# Tuning a minibinder for a DUF6907 protein

The target is a DUF6907 domain-containing protein from Streptomycetaceae.

Target sequence: MSTERAVTILLGNGETATVPEPAWCTTSHDEQVERLADVLHEGPEIGFTVRTPYGFAESLQAALGQFPFASDPELRVPAVTVLVGDSWERFSPAGVVELADGLVVYAGRLRALGVELAAILAAGR

Starting minibinder: MSEEEREDLRQYKILKIEFFILKAMLREARENGADEREIQELQEEIKEVLREMKIYQKRLYSYRR

In silico complex, binder last:
């Protein structure tokens, strides 16, 4: 169906709001949201899984995100949100491509460090 | 700074501390061989804290406009 879905959200003041839900949104919206401006649509999360000595760790979690009723118009536009350290950063389509390109470059540099380490260990002396 | 902004900033700082603590708890649980249910519960708590951090970060950004 191409028809936009609607979802009813309970607000902190006890009132409800029926709002459009984008097709990409996977948020259940089951929990109370204190303010209408805090309503957040999120898409499926992607992440980078790293094997560590203690198991698997996730980093750079990312998902589509939108605050459709934010007072700031910029926040009403859907964006890619990426967790960088302990801060969520918002990216436009061009911004996320730039980030992805940077990650490719970083991956090459990491491989080069791996080669350097192998040489160091082989030299042993 | 308004009282509302000051309270939101306090809550945001608390959420960052919770995120740090939950990550440490997850690492310890994995190190100690906790079962999958415990791991999954911690991961879900982390997801919830991260989602709340996004909301508070948005509020704080709005005050600075």
């Amino acid at each position: 169906m191409s028809t936009e879905r609607a979802v009813t959200i309970l607000l902190g003041n006890g009132e409800t709001a029926t709002v459009p839900e984008p097709a990409w949104c996977t948020t259940s919206h089951d929990e109370q949201v204190e303010r209408l401006a805090d309503v957040l649509h999120e898409g499926p999360e992607i992440g980078f899984t790293v094997r560590t000595p203690y198991g698997f760790a996730e980093s750079l979690q990312a998902a589509l995100g939108q605050f459709p009723f934010a007072s700031d118009p910029e926040l009403r536009v859907p964006a890619v949100t990426v967790l960088v350290g302990d801060s969520w950063e918002r990216f436009s389509p061009a911004g996320v491509v730039e980030l992805a390109d940077g990650l490719v470059v970083y991956a090459g540099r990491l491989r080069a460090l791996g080669v350097e380490l192998a040489a160091i260990l082989a030299a042993g002396r | 700074m308004s009282e509302e902004e000051r309270e939101d900033l306090r809550q945001y700082k608390i959420l960052k501390i919770e995120f740090f603590i939950l990550k440490a708890m997850l690492r310890e649980a994995r190190e100690n061989g906790a079962d999958e249910r415990e791991i999954q519960e911690l991961q879900e708590e982390i997801k919830e804290v991260l989602r709340e951090m996004k909301i508070y970060q948005k509020r704080l950004y709005s005050y600075r406009r």

Every structure here, and every gain, loss or tie in binding, is a computational estimate rather than a measurement.

## The binder's helices and the target's acidic side chains

R30E, K47R and Y56F together give predicted binding about equal to that of the starting design. Binder E30 keeps arginine's hydrogen bond to the backbone of target F56 and adds packing there. Binder R47 turns a glancing contact with target E45 into a salt bridge, while binder position 56 loses its light touch on target E34. The new contacts bring no clear benefit, so the starting design remains the template, the best design so far, until a mutant beats it.

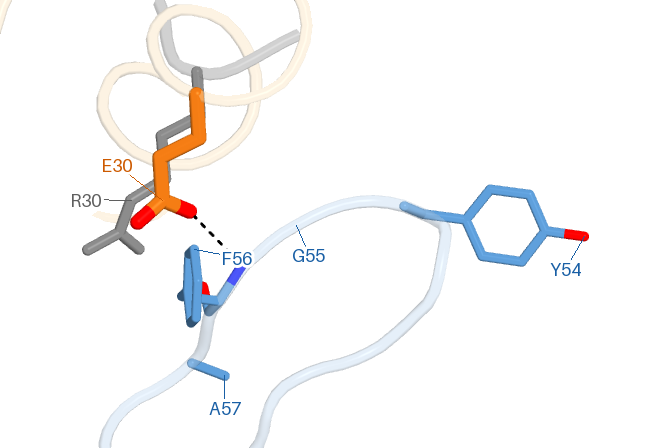
R30E beside target Y54, G55, F56 and A57, with the old side chain gray, the new one orange and target residues blue. Here and below, any dashes link polar atoms that lie close in one sampled model; the text goes by what most predictions agree on, which may be fewer bonds.

Following F19V, R51Q and K54R, the binder is expected to bind far less tightly. In the template, binder F19 rests on target D86, while binder R51 and K54 both lie against target L40 and pair with target E42. The mutant cannot be placed reliably on the target. Losing a positive charge beside target E42 may contribute, but no substitution can be singled out.

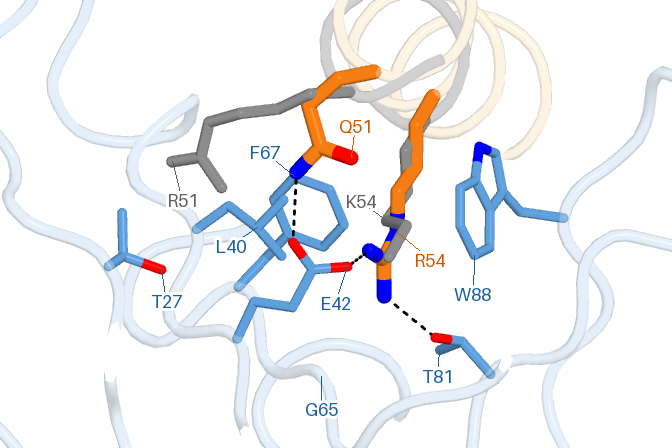
K54R and R51Q near target L40, E42, T81 and W88.

Carrying L50I, K58E and R59Q, the binder is impaired in predicted binding. It docks differently, with position 50 leaving target L83 and W88 for target D86. Binder K58 and R59 form salt bridges to target D38, the latter also to target E34, but neither replacement holds a lasting contact. Reversing one positive charge and removing another plausibly suits this acidic loop poorly.

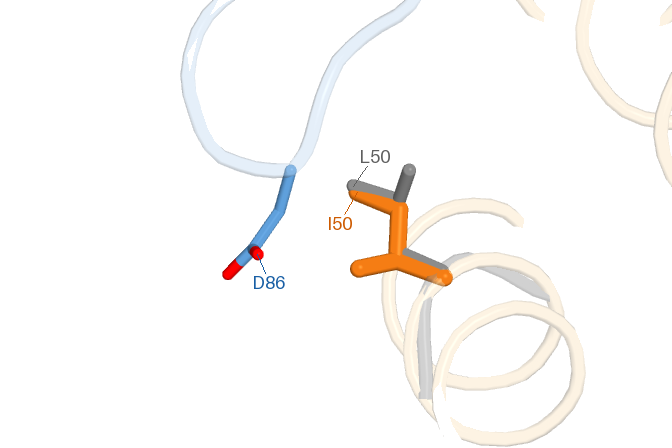
L50I and target D86, with the old binder laid onto the new pose.

Under K47N, Q57V and R59W, modelled binding is far worse, and no dependable pose emerges. Binder Q57 normally hydrogen-bonds to target S87 and the backbone of target W88, which valine's side chain cannot do. Nor can tryptophan replace the salt bridges of binder R59. Both are likelier causes than the loss of binder K47, which only grazes target E45.

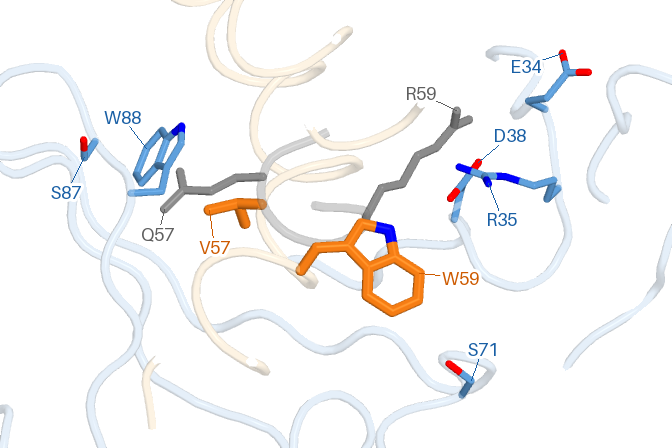
Q57V and R59W with target E34, R35, D38, S87 and W88.

Introduced into the binder, Y12L, K54A and K58R severely compromise predicted affinity, leaving no trustworthy pose. In the template, binder Y12 merely brushes target D86, and binder K58 pairs with target D38 through a charge that arginine retains. Suspicion therefore falls on binder K54, whose long chain lies against target L40, T81 and W88 while its amine engages target E42 and T81. Alanine has neither the reach nor the charge.

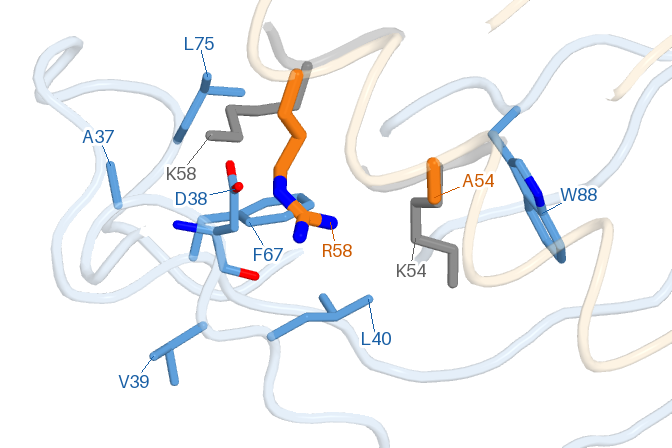
K54A and K58R laid onto the earlier design's pose, near target D38, L40, F67 and W88.

## Around target D86 and W88

D8S and K16H, compared with the template, produce much looser computed binding. Binder D8 forms a salt bridge with target R35, as binder K16 does with target D86. Serine is neutral and histidine mostly so, which suggests that the first helix loses useful charge pairing, although the mutant's placement is too uncertain to confirm it.

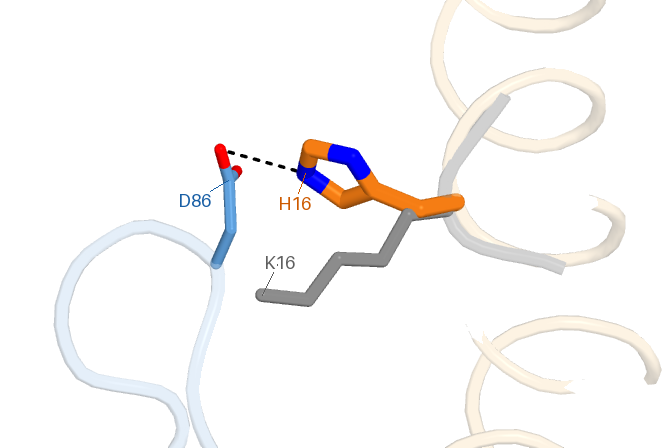
K16H beside target D86.

Set against the template, the K16H, Q57L and Y61V mutant is predicted to be weaker. Binder H16 still touches target D86, but without a salt bridge. Binder L57 gives up glutamine's hydrogen bonds to target S87 and W88, and binder V61 loses tyrosine's hydrogen bond to target E74 and its packing against target L75. Each substitution removes a polar interaction, so the cost may be shared.

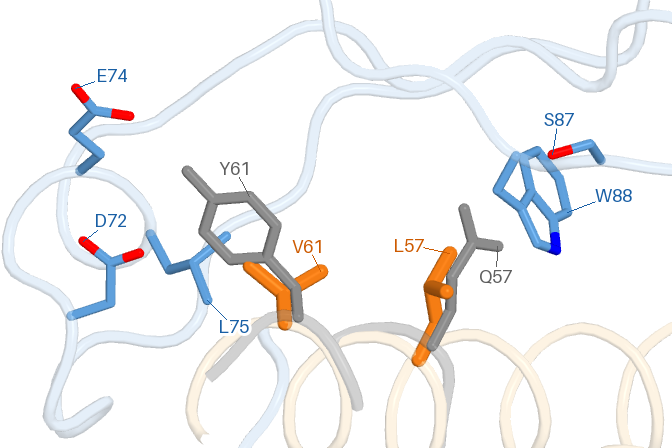
Q57L and Y61V among target D72, E74, L75, S87 and W88.

After K54A and R65N, the binder is predicted to hold the target far less tightly, and its position cannot be assigned with confidence. Asparagine removes the charge that pairs the binder's last residue with target D72 and E74. Still, K54A has now accompanied a large loss in different combinations, which strengthens the case for a long side chain there without proving it.

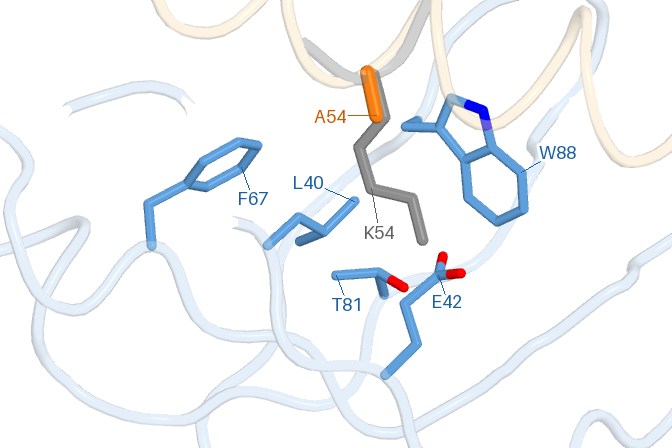
K54A among target L40, E42, F67, T81 and W88.

With K16M and R30H, the binder's modelled binding is impaired. Methionine preserves packing against target D86 but cannot form lysine's salt bridge. The shorter binder H30 only skims target G55 and F56, losing arginine's backbone hydrogen bond. A new hydrogen bond from binder Y12 to the backbone of target D86 apparently fails to compensate.

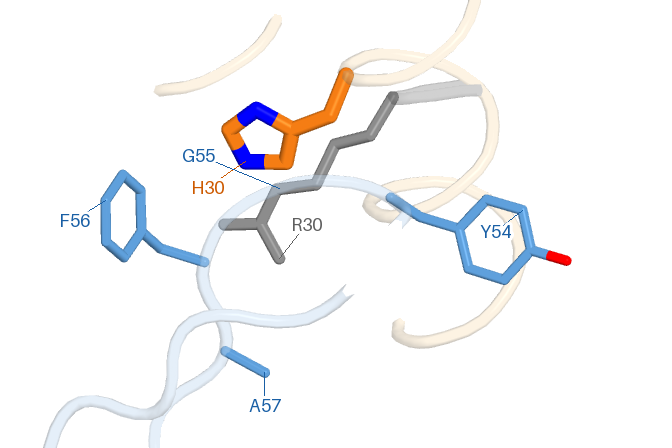
R30H beside target Y54, G55, F56 and A57.

Under K54I, K58R and R65N, predicted binding is worse. Binder I54 nestles against target F67, T81 and W88 but loses lysine's polar links to target E42 and T81. Binder R58 preserves lysine's contacts, while binder N65 trades its salt bridges for a hydrogen bond to target D72. The drop is smaller than with the K54A mutants, suggesting that hydrophobic bulk does part of the job at binder position 54.

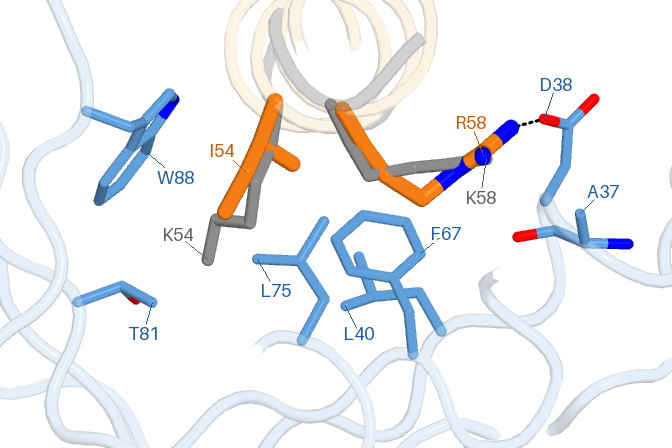
K58R and K54I with target A37, D38, F67, T81 and W88.

## The target's loops and the binder's second helix

Introducing E48R and E52L improves predicted affinity. Binder E48 sits close to target E31, placing negative charges together, whereas arginine makes only light contact there and probably relieves the repulsion. Binder position 52 has no lasting target contact before or after, so contacts cannot explain any part it plays. Elsewhere, binder R30 gains packing against target F56. This mutant becomes the template.

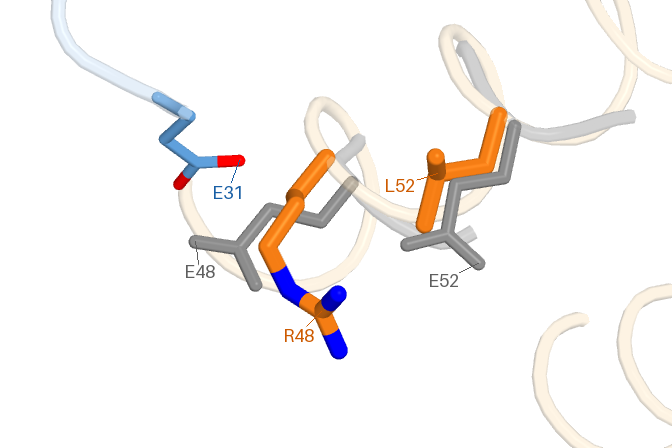
E48R and E52L with target E31.

F20H, K23R and K58R produce tighter computed binding than the new template. Binder F20 has no stable partner, but histidine lies against target D86 and hydrogen-bonds to it, as a phenyl ring cannot. Binder R23 just reaches target G85. Binder R58 keeps the salt bridge to target D38 and the backbone hydrogen bond to target A37, adding packing on that alanine. The credit cannot be divided, and all three substitutions pass into the template.

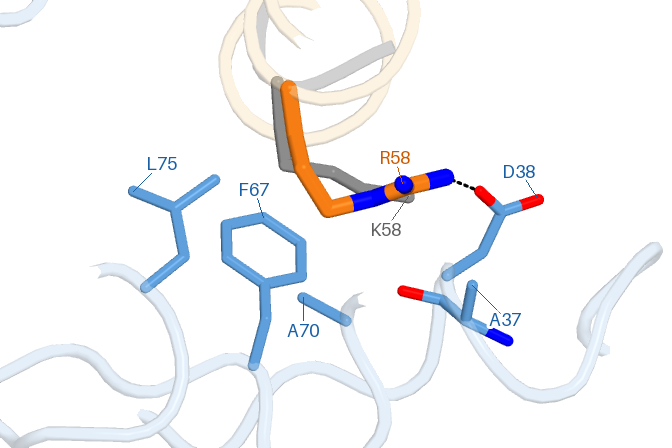
K58R among target A37, D38, F67, A70 and L75.

Relative to that template, R23E, E31R and K54R make predicted binding weaker. Binder position 23 swaps a faint contact with target G85 for one with target E58, and binder position 31 stays against target Y54. Binder R54 retains lysine's polar contacts but no longer packs against target F67. Arginine may fit that space less well, though these small differences do not clearly explain the loss.

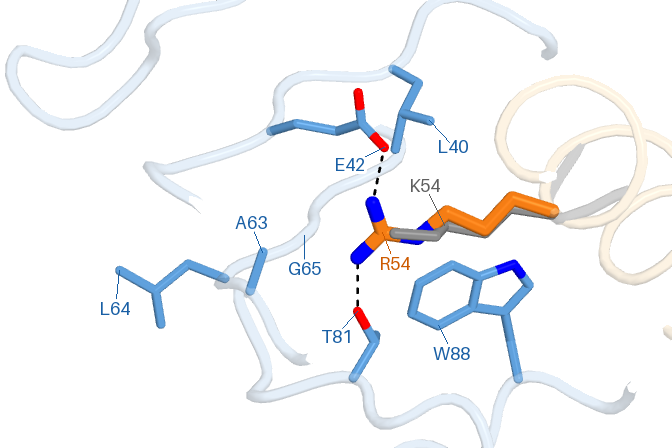
K54R near target L40, E42, T81 and W88.

Following E31M, E44A and S62E, the binder is expected to bind more tightly. Binder S62 offers just a hydrogen bond to target D72. The longer glutamate lies along target A70, S71, D72 and L75, hydrogen-bonding to the backbone of target S71 and D72 and to the serine's side chain. Backbone amides are good partners for a carboxylate, which may explain why an acid suits this acidic loop.

Binder M31 still rests on target Y54 and binder A44 remains without a partner, making S62E the likeliest contributor, though it is not tested alone. All three substitutions join the template.

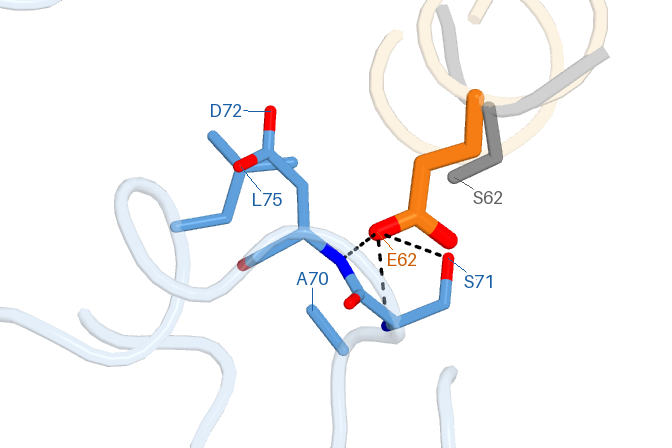
S62E beside target A70, S71, D72 and L75.

## The target loop around D38

Carrying H20R, R58M and R59Y, the binder loses predicted affinity. Binder R20 gains a salt bridge to target D86, but binder M58 keeps only the packing against target F67 and L75. Binder Y59 offers a hydrogen bond to target D38 in place of arginine's salt bridges. Binder E4 and D8 also lose their pairing with target R35. The lack of positive charge opposite target E34 and D38 is a plausible cause.

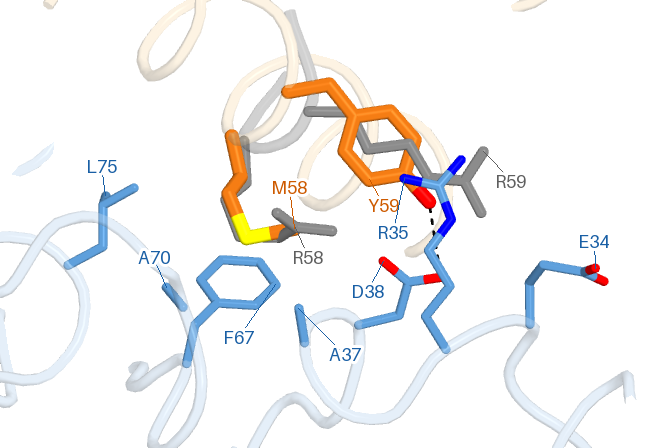
R58M and R59Y with target E34, R35, D38, F67 and L75.

With Q43L, R59A and E62R, computed binding is worse. None of the new side chains keeps a regular contact with the target. Binder Q43 has only a passing touch on target E58 to lose, so the damage more likely comes from removing binder R59's salt bridges and binder E62's hydrogen bonds. An arginine side chain donates hydrogen bonds and cannot accept them from backbone amides as glutamate does.

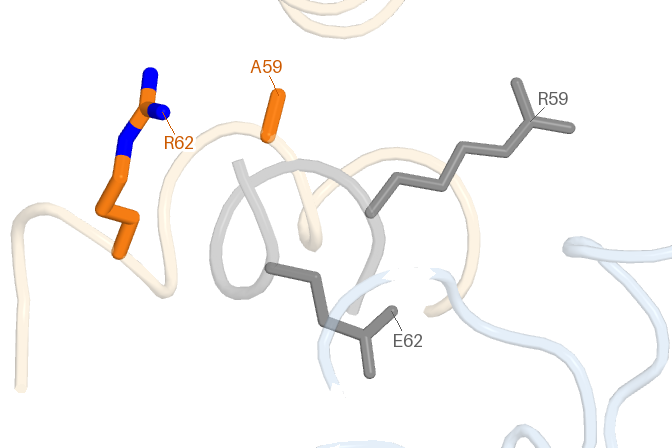
E62R and R59A, with the old binder laid onto the new pose and no target residue near enough to draw.

Introduced together, H20F, E45Q and R58Q compromise predicted affinity. Restoring phenylalanine at binder position 20 removes the hydrogen bond and packing with target D86. Binder Q58, like methionine before it, stays against target F67 and L75 but lets go of target A37 and D38. Binder position 45 has no firm contact either way, so the other substitutions probably account for the decline.

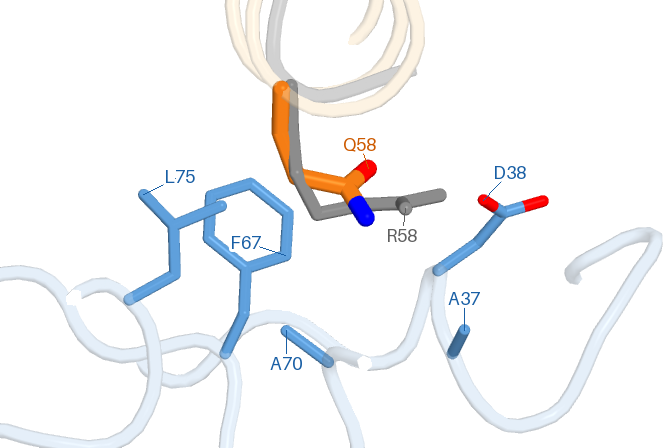
R58Q among target A37, D38, F67, A70 and L75.

## The whole interface

The best design carries F20H, K23R, E31M, E44A, E48R, E52L, K58R and S62E. It is predicted to bind far better than the starting design, with a confidently modelled interface.

Final sequence: MSEEEREDLRQYKILKIEFHILRAMLREARMNGADEREIQELQAEIKRVLRLMKIYQRRLYEYRR

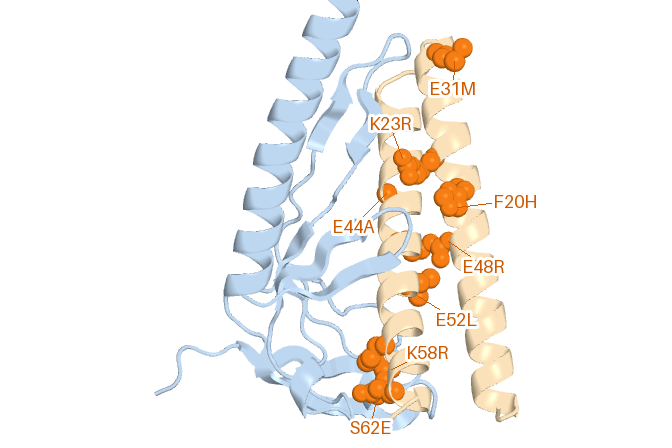
The final complex, with the target pale blue, the binder pale orange and side chains that differ from the start as orange spheres.

The predictions favor long, positively charged side chains along the binder's second helix that both pack and pair with acids. Binder R51 and K54 meet target E42, with the lysine also lying against target L40, F67, T81 and W88. Binder R58 and R59 face target D38. Around them, the favored design keeps a hydrophobic L50 against target L83 and W88, hydrogen-bonding side chains at binder Q57 and Y61, and a glutamate at binder position 62 for the backbone of target S71 and D72.

On the first helix, the predictions favor a positive K16 and a polar H20 facing target D86, along with acidic binder E4 and D8 opposite target R35.

Because every mutant combines substitutions, these preferences are inferences. They argue against shrinking binder K54, removing positive charge at binder positions 16, 58 or 59, making binder position 57 hydrophobic, or leaving an acid at binder position 48 next to target E31.